The target was a carboxymuconolactone decarboxylase-like domain-containing protein from Methanobacteriaceae.

Target sequence: MNTAHENCKINVEEILKKINSYFGFVPKIFQVLSENPPALKVYFDKVEVMMVDDTLPPLTKEFVSIGAAAALGSPHCLNTHLEVASEFGATNEQLLLAIILGTTIAETTALSKSLRVYDEFKKD

Starting nanobody, numbered sequentially along the chain: QVQLQESGGGLVQAGGSLRLSCAASGNLPSNAIVGWYRQAPGKEREFVAAIGTPVYINYADSVKGRFTISRDNAKNTVYLQMNSLKPEDTAVYYCASRKYGYWGQGTQVTVSS

The predicted pose of the binder on its target:
């Protein structure tokens, strides 16, 4: 019985073809992950599940992604989700609000942590 | 150079159905999001429906349940099946892939009461 033999059956090329069909290209993260086929498969399977999941409406999923990308300061990821949301009917007002909500959470986190340090610094 | 061409518009009585087609000429990427928009006289253009990959579909609230968007990749064509049409659906309908800046010329849909 050979567990390593079964793991070698992961078809990296087939996974990359599917990625290409979804995104129109193969993002760098998938290219690098292809050097570890089990990691590539698990990561892409998660991404695919999230892409096809309908628990949230499509625009709701995009607004979550916009807020996260804005908070993390990822301009390329942010631009991609803005384009997708706009193509699915989001208004510019909605897009800007999603950015502001995301960045407000990031600001609050940084401010909250900094003010705790300041409070401790000034004791006594 | 990609061109989008709508077809299938016309005059139909309220309650009727029409199917619009958006045919792409040229190399539109298979993952391109294609949307339908409409513009009634004296009004701003509004979103109707869009379809992307893998199964991303969204509809304006005003058409949900009555309109169905679909894609035939072999024919490089996106369809909008419009059922239970109302006079309020009267407009010029456009298909577009906004990321790439491609817009069709529009097809007139007129729904008579």
């Amino acid at each position: 019985m050979n567990t390593a033999h079964e793991n070698c059956k992961i078809n990296v090329e087939e996974i990359l073809k599917k990625i290409n069909s979804y995104f129109g290209f193969v993002p760098k993260i998938f290219q690098v992950l292809s050097e570890n086929p089990p990691a590539l498969k698990v990561y892409f399977d998660k991404v695919e599940v999230m892409m096809v999941d309908d628990t949230l409406p499509p625009l709701t999923k995009e607004f979550v992604s916009i807020g996260a990308a804005a908070a993390l300061g990822s301009p390329h990821c942010l631009n991609t989700h803005l384009e997708v949301a706009s193509e699915f009917g989001a208004t510019n007002e909605q897009l800007l609000l999603a950015i502001i909500l995301g960045t407000t959470i990031a600001e609050t986190t940084a401010l909250s942590k900094s003010l705790r340090v300041y409070d401790e610094f000034k004791k006594d | 150079q990609v061109q989008l061409q709508e077809s299938g518009g016309g005059l139909v009585q309220a309650g009727g159905s029409l199917r619009l087609s958006c045919a792409a000429s040229g190399n539109l990427p298979s993952n391109a999001i294609v949307g339908w928009y409409r513009q009634a006289p004296g009004k701003e253009r509004e979103f109707v429906a869009a379809i992307g990959t893998p199964v991303y579909i969204n509809y304006a609230d005003s058409v949900k349940g009555r309109f169905t968007i679909s894609r035939d990749n072999a024919k490089n064509t996106v369809y909008l099946q419009m059922n239970s049409l109302k006079p309020e659906d009267t407009a010029v309908y456009y298909c577009a892939s906004r990321k790439y800046g491609y817009w069709g010329q529009g097809t007139q849909v007129t729904v008579s009461s």

Every structure and binding effect described here was computed, not measured.

## Mutant 1: N31P and N58G

The binder's N31, in CDR1, lay against target F23 and G24 and hydrogen-bonded to the F23 backbone. Its N58, in CDR2, touched and hydrogen-bonded to target F88. With both replaced, the mutant was predicted to bind about as well as the parent sequence. Proline and glycine only grazed the target, suggesting that both hydrogen bonds were dispensable.

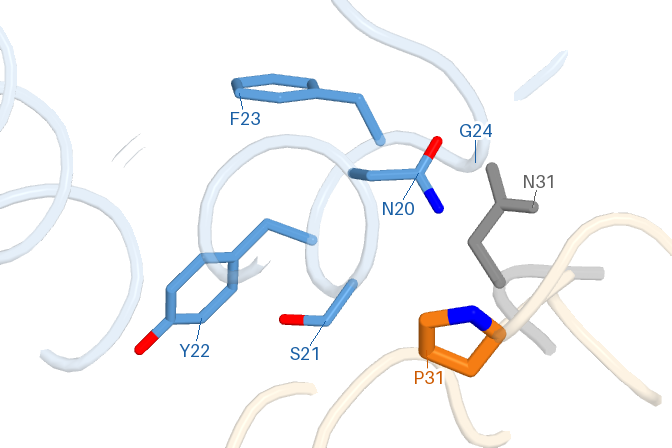
N31P near target N20 to G24, with the old side chain gray, the new one orange and the target blue. The close-ups each come from a single predicted structure, whose polar contacts are dashed; the text follows the consensus of the predictions, so the two can differ.

## Mutant 2: I33M, A50W and T53I

The binder's I33 contacted target V84, E87 and F88, while A50 met F88 and T53 met Y22. These substitutions were predicted to destabilize the complex greatly. No reliable binding geometry emerged. Tryptophan may have crowded F88, but its effect was not isolated.

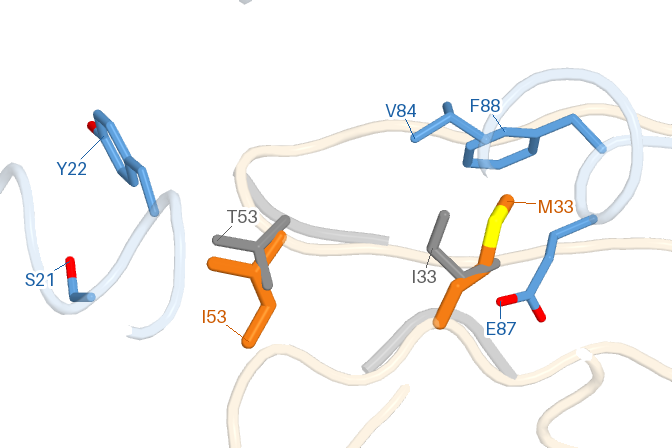
I33M and T53I laid onto the parent's pose, near target Y22, V84, E87 and F88.

## Mutant 3: S30I, A50Y and I51S

On the binder, S30 brushed target S21, A50 rested against target F88, and I51 skimmed the same ring. The mutant came out far behind in the prediction. Its placement was uncertain, and a bulky ring at position 50 was again one possible cause.

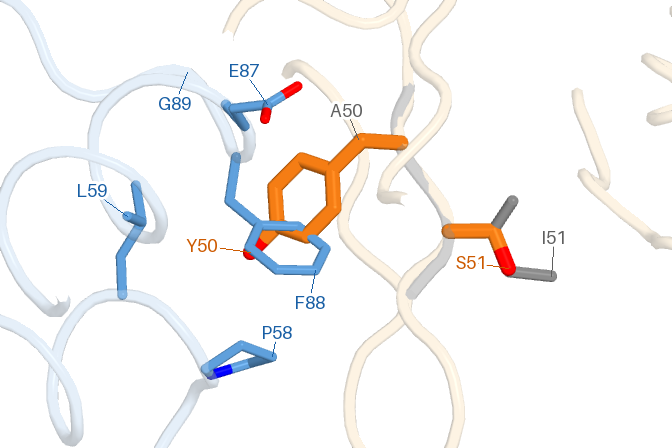
A50Y and I51S laid onto the parent's pose, near target E87, F88 and G89.

## Mutant 4: N31L and N58F

Hydrophobic groups replaced the two binder asparagines that bonded to the backbones of target F23 and F88. The result was far inferior by the score, with no dependable pose. Since mutant 1 had tolerated losing those bonds, added bulk seemed the likelier problem.

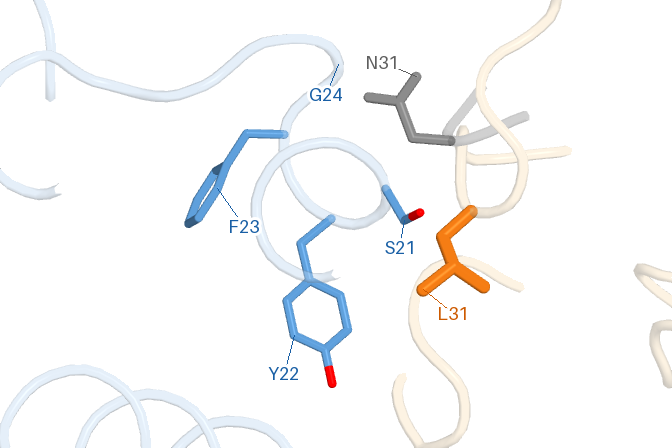
N31L beside target S21, Y22, F23 and G24.

## Mutant 5: V34I, I57T and R98K

The binder's V34 had no lasting target contact, and I57 grazed target P58 and F88. R98, in CDR3, hydrogen-bonded to target S86 and E87. The mutant finished level with the parent sequence in the prediction and was not kept. Lysine retained bonds to both residues, though not to the S86 backbone, so it appeared an adequate substitute.

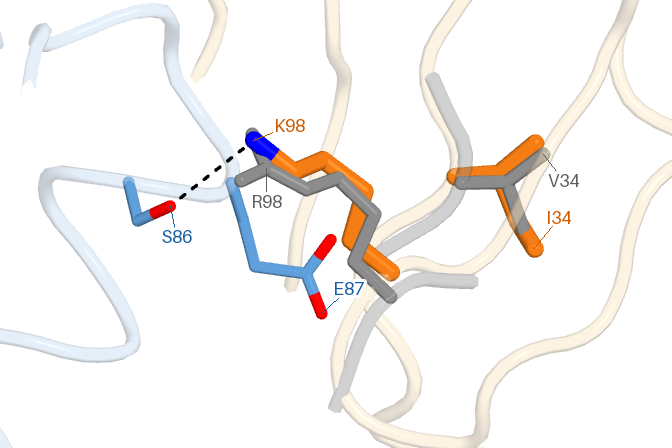
R98K and V34I, with target S86 and E87.

## Mutant 6: A50P

This lone substitution altered the binder alanine lying against target F88. It was predicted to destabilize the complex severely, and no trustworthy pose remained. Proline lacks a backbone NH and may have distorted the strand, or its ring may not have fitted beside F88.

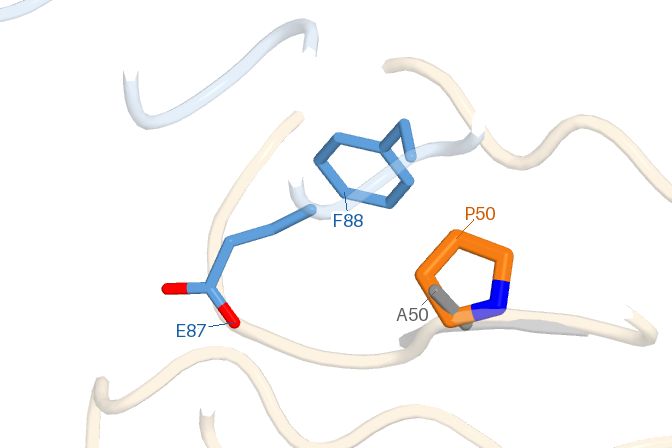
A50P laid onto the parent's pose, beside target E87 and F88.

## Mutant 7: R98P and K99R

The binder's R98 bonded to target S86, K99 formed a salt bridge with target E83, and both backbones bonded to target E87. The mutant was predicted to bind worse and could not be placed reliably. Proline was the likelier cause, since it removes a hydrogen-bonding side chain and restricts the backbone.

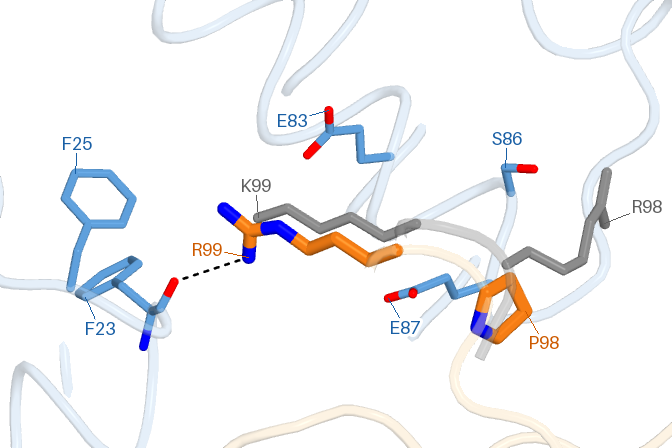
R98P and K99R near target E83, S86 and E87.

## Mutant 8: A50T and N58V

Both binder positions contacted target F88, and both received β-branched side chains. By the score, this pair was far inferior to the parent sequence. The model settled on no clear pose. Branching close to the backbone may have crowded F88 from either position.

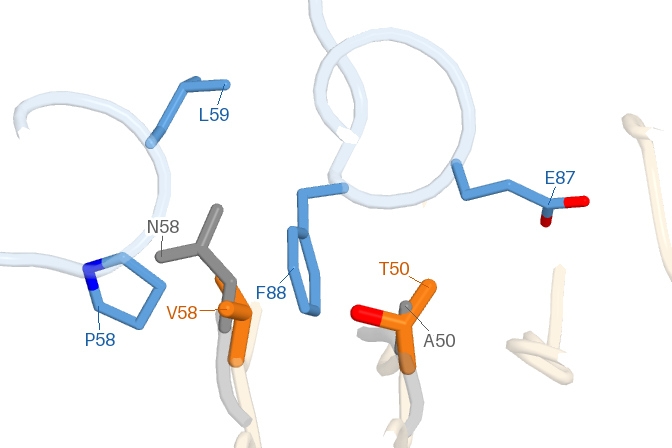
A50T and N58V near target P58, L59, E87 and F88.

## Mutant 9: S30A, A32R and S97K

The binder's S30 and S97 lightly touched target S21 and E87, respectively, and A32 had no regular partner. This mutant came out far ahead in the prediction and became the parent sequence.

A30 now met target F25, R32 lay against target G24, and K97 formed a salt bridge with target E87. The binder's N31 also switched its hydrogen bond from target F23 to E83. A closer CDR1 fit and added positive charge near an acidic helix could both have helped, but no substitution was tested alone.

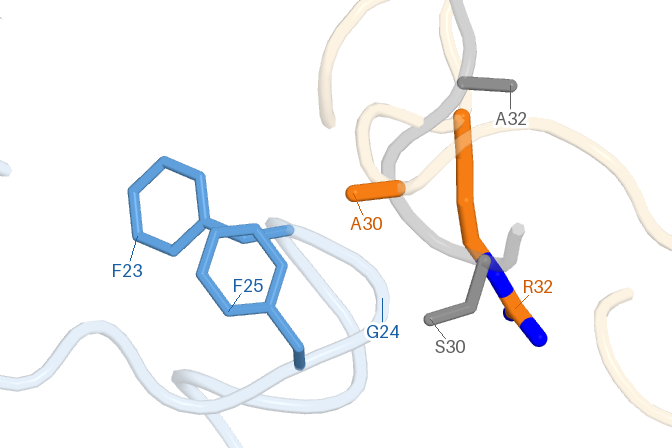
S30A and A32R near target F23, G24 and F25, with the old binder laid onto the new pose.

## Mutant 10: I33H and Y100R

The binder's I33 sat against target V84, E87 and F88, while Y100 had only glancing contact with target E83. The substitutions were predicted to destabilize the complex. R100 gained a salt bridge to E83, but H33 no longer reached F88, and the binder's K97 and K99 lost bonds to E87. The new charge pair apparently did not compensate.

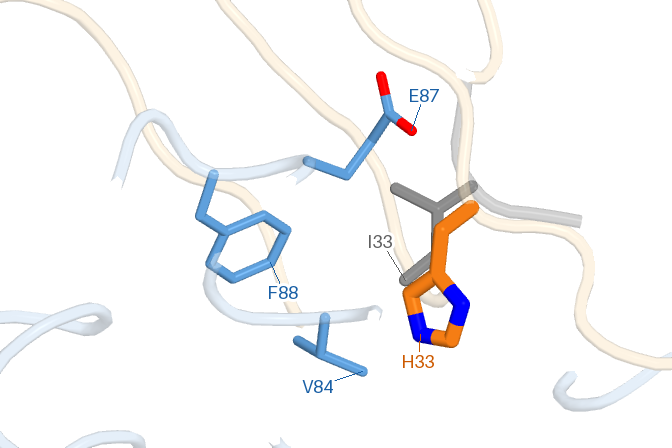
I33H beside target V84, E87 and F88.

## Mutant 11: G52A and K99R

The binder's G52 skimmed target Y22 and F88, and K99 touched target E83 while its backbone bonded to E87. The mutant was superior by the score, and both substitutions were carried forward.

R99 kept lysine's contacts, while the A52 methyl group settled against F88, plausibly filling a small gap. Framework R71 of the binder gained a bond to the Y22 backbone, although K97 lost its salt bridge. The two substitutions' contributions could not be separated.

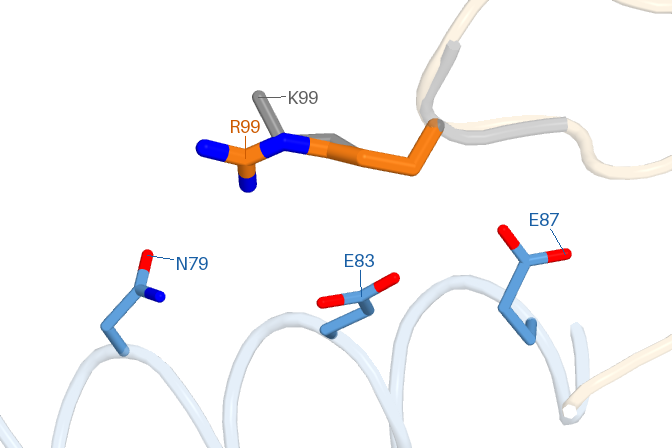
K99R near target N79, E83 and E87.

## Mutant 12: N58A

The binder's N58 now touched target P58 and F88 and still bonded to the F88 backbone. Alanine left predicted binding essentially unchanged, so the parent sequence stayed. It kept both contacts without the hydrogen bond, supporting the idea that size mattered more than polarity here.

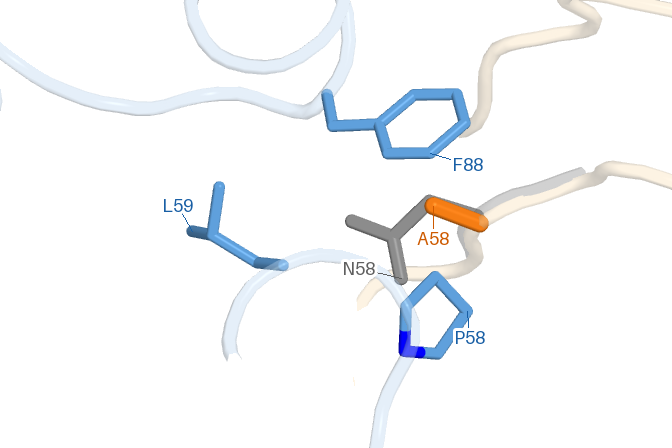
N58A beside target P58, L59 and F88.

## Mutant 13: A50S and Y56F

The binder's A50 adjoined target F88. Its Y56 contacted target M51, P58, K61, E62 and F88, hydrogen-bonding to E62 and the P58 backbone. Adding one hydroxyl and removing another gave a mutant predicted to bind much worse, with no credible pose. Phenylalanine could not make tyrosine's side-chain hydrogen bonds, and serine put a polar group beside a hydrophobic ring. Either might have been responsible.

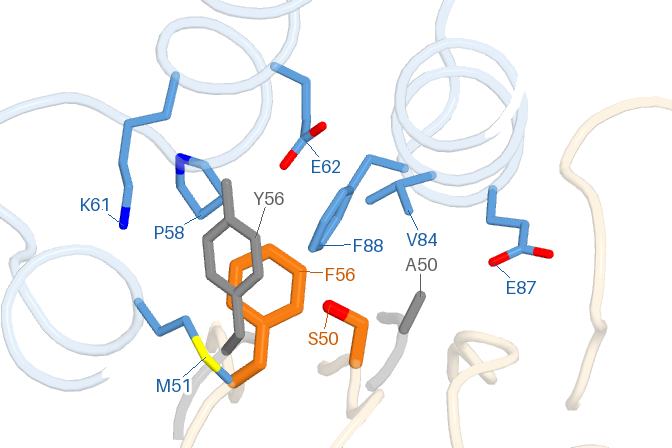
A50S and Y56F among target M51, P58, K61, E62, E87 and F88.

## Mutant 14: I51V and Y56W

The binder's I51 only brushed target F88, whereas Y56 filled the site between target M51, P58, E62 and F88. The prediction put this mutant far behind. W56 still bonded to E62, but left P58 and K61 for target H81 and V84. The binder's A30 and R32 also lost their target contacts, so the larger ring may have shifted the whole nanobody.

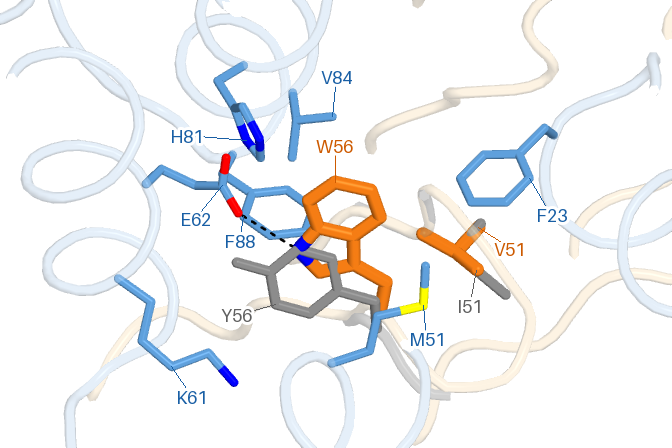
I51V and Y56W, with target M51, E62, H81, V84 and F88.

## Mutant 15: I57T

The binder's I57 lay at the interface edge, grazing target P58 and F88. Threonine alone was predicted to stabilize the complex, and this mutant became the parent sequence.

T57 touched the target just as lightly. Elsewhere, the binder's Y37 and A50 gained contacts with target E87, but these had also appeared in mutant 12 without benefit, so the contacts did not explain the gain. I57T had brought no net improvement in mutant 5, suggesting that its effect depended on the surrounding sequence.

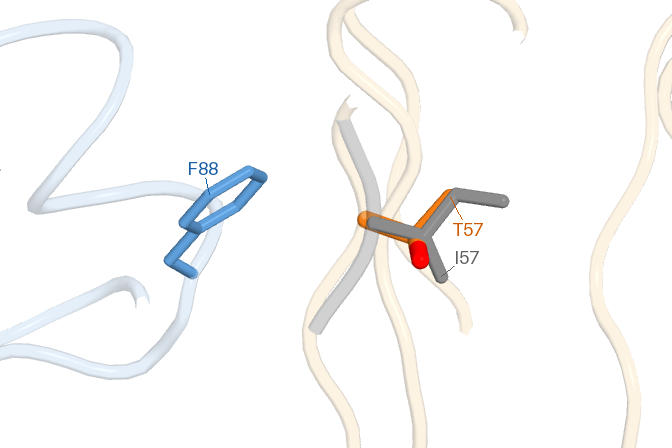
I57T near target F88.

## Mutant 16: P54K, Y56R and Y100M

The binder's P54 rested on target Y22, Y56 bonded to target P58 and E62, and Y100 now bonded to target E83. The mutant proved far inferior by the score. K54 and M100 made no persistent contacts, and R56 formed a salt bridge with E62 but lost P58, K61 and F88. Charge pairing probably could not replace so much close contact.

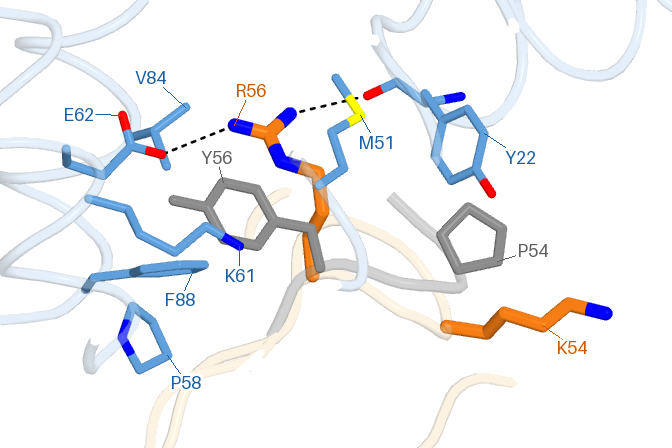
P54K and Y56R near target Y22, M51, P58, E62 and F88.

## What the predictions favored

The best design was mutant 15, which carried S30A, A32R, G52A, I57T, S97K and K99R and was predicted to bind far better than the starting nanobody.

Final sequence: QVQLQESGGGLVQAGGSLRLSCAASGNLPANRIVGWYRQAPGKEREFVAAIATPVYTNYADSVKGRFTISRDNAKNTVYLQMNSLKPEDTAVYYCAKRRYGYWGQGTQVTVSS

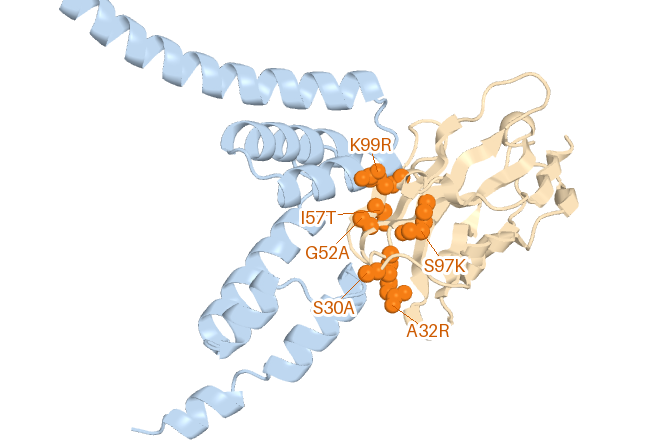
The final complex, with the target pale blue, the binder pale orange and the substituted side chains as orange spheres.

The predictions favored a close fit around target F88, with alanine at binder positions 50 and 52 and asparagine or something smaller at 58. At binder position 56 they favored tyrosine, which combined ring contacts with hydrogen bonds to target P58 and E62. Binder residues 53 to 55 covered the hydrophobic patch around target Y22 and M51, while A30 and R32 met the target's G24–F25 loop.

Target E83, S86 and E87 suited hydrogen-bond donors and basic side chains, supplied by the binder's N31, Y37, R98, R99 and Y100. Threonine was preferred at binder position 57, for unclear reasons.

The predictions argued against replacing binder A50 or Y56, adding bulk at 31 or 58, placing proline at 98, and trading close contacts for a salt bridge. Of these warnings, only the one against A50P rested on a single substitution.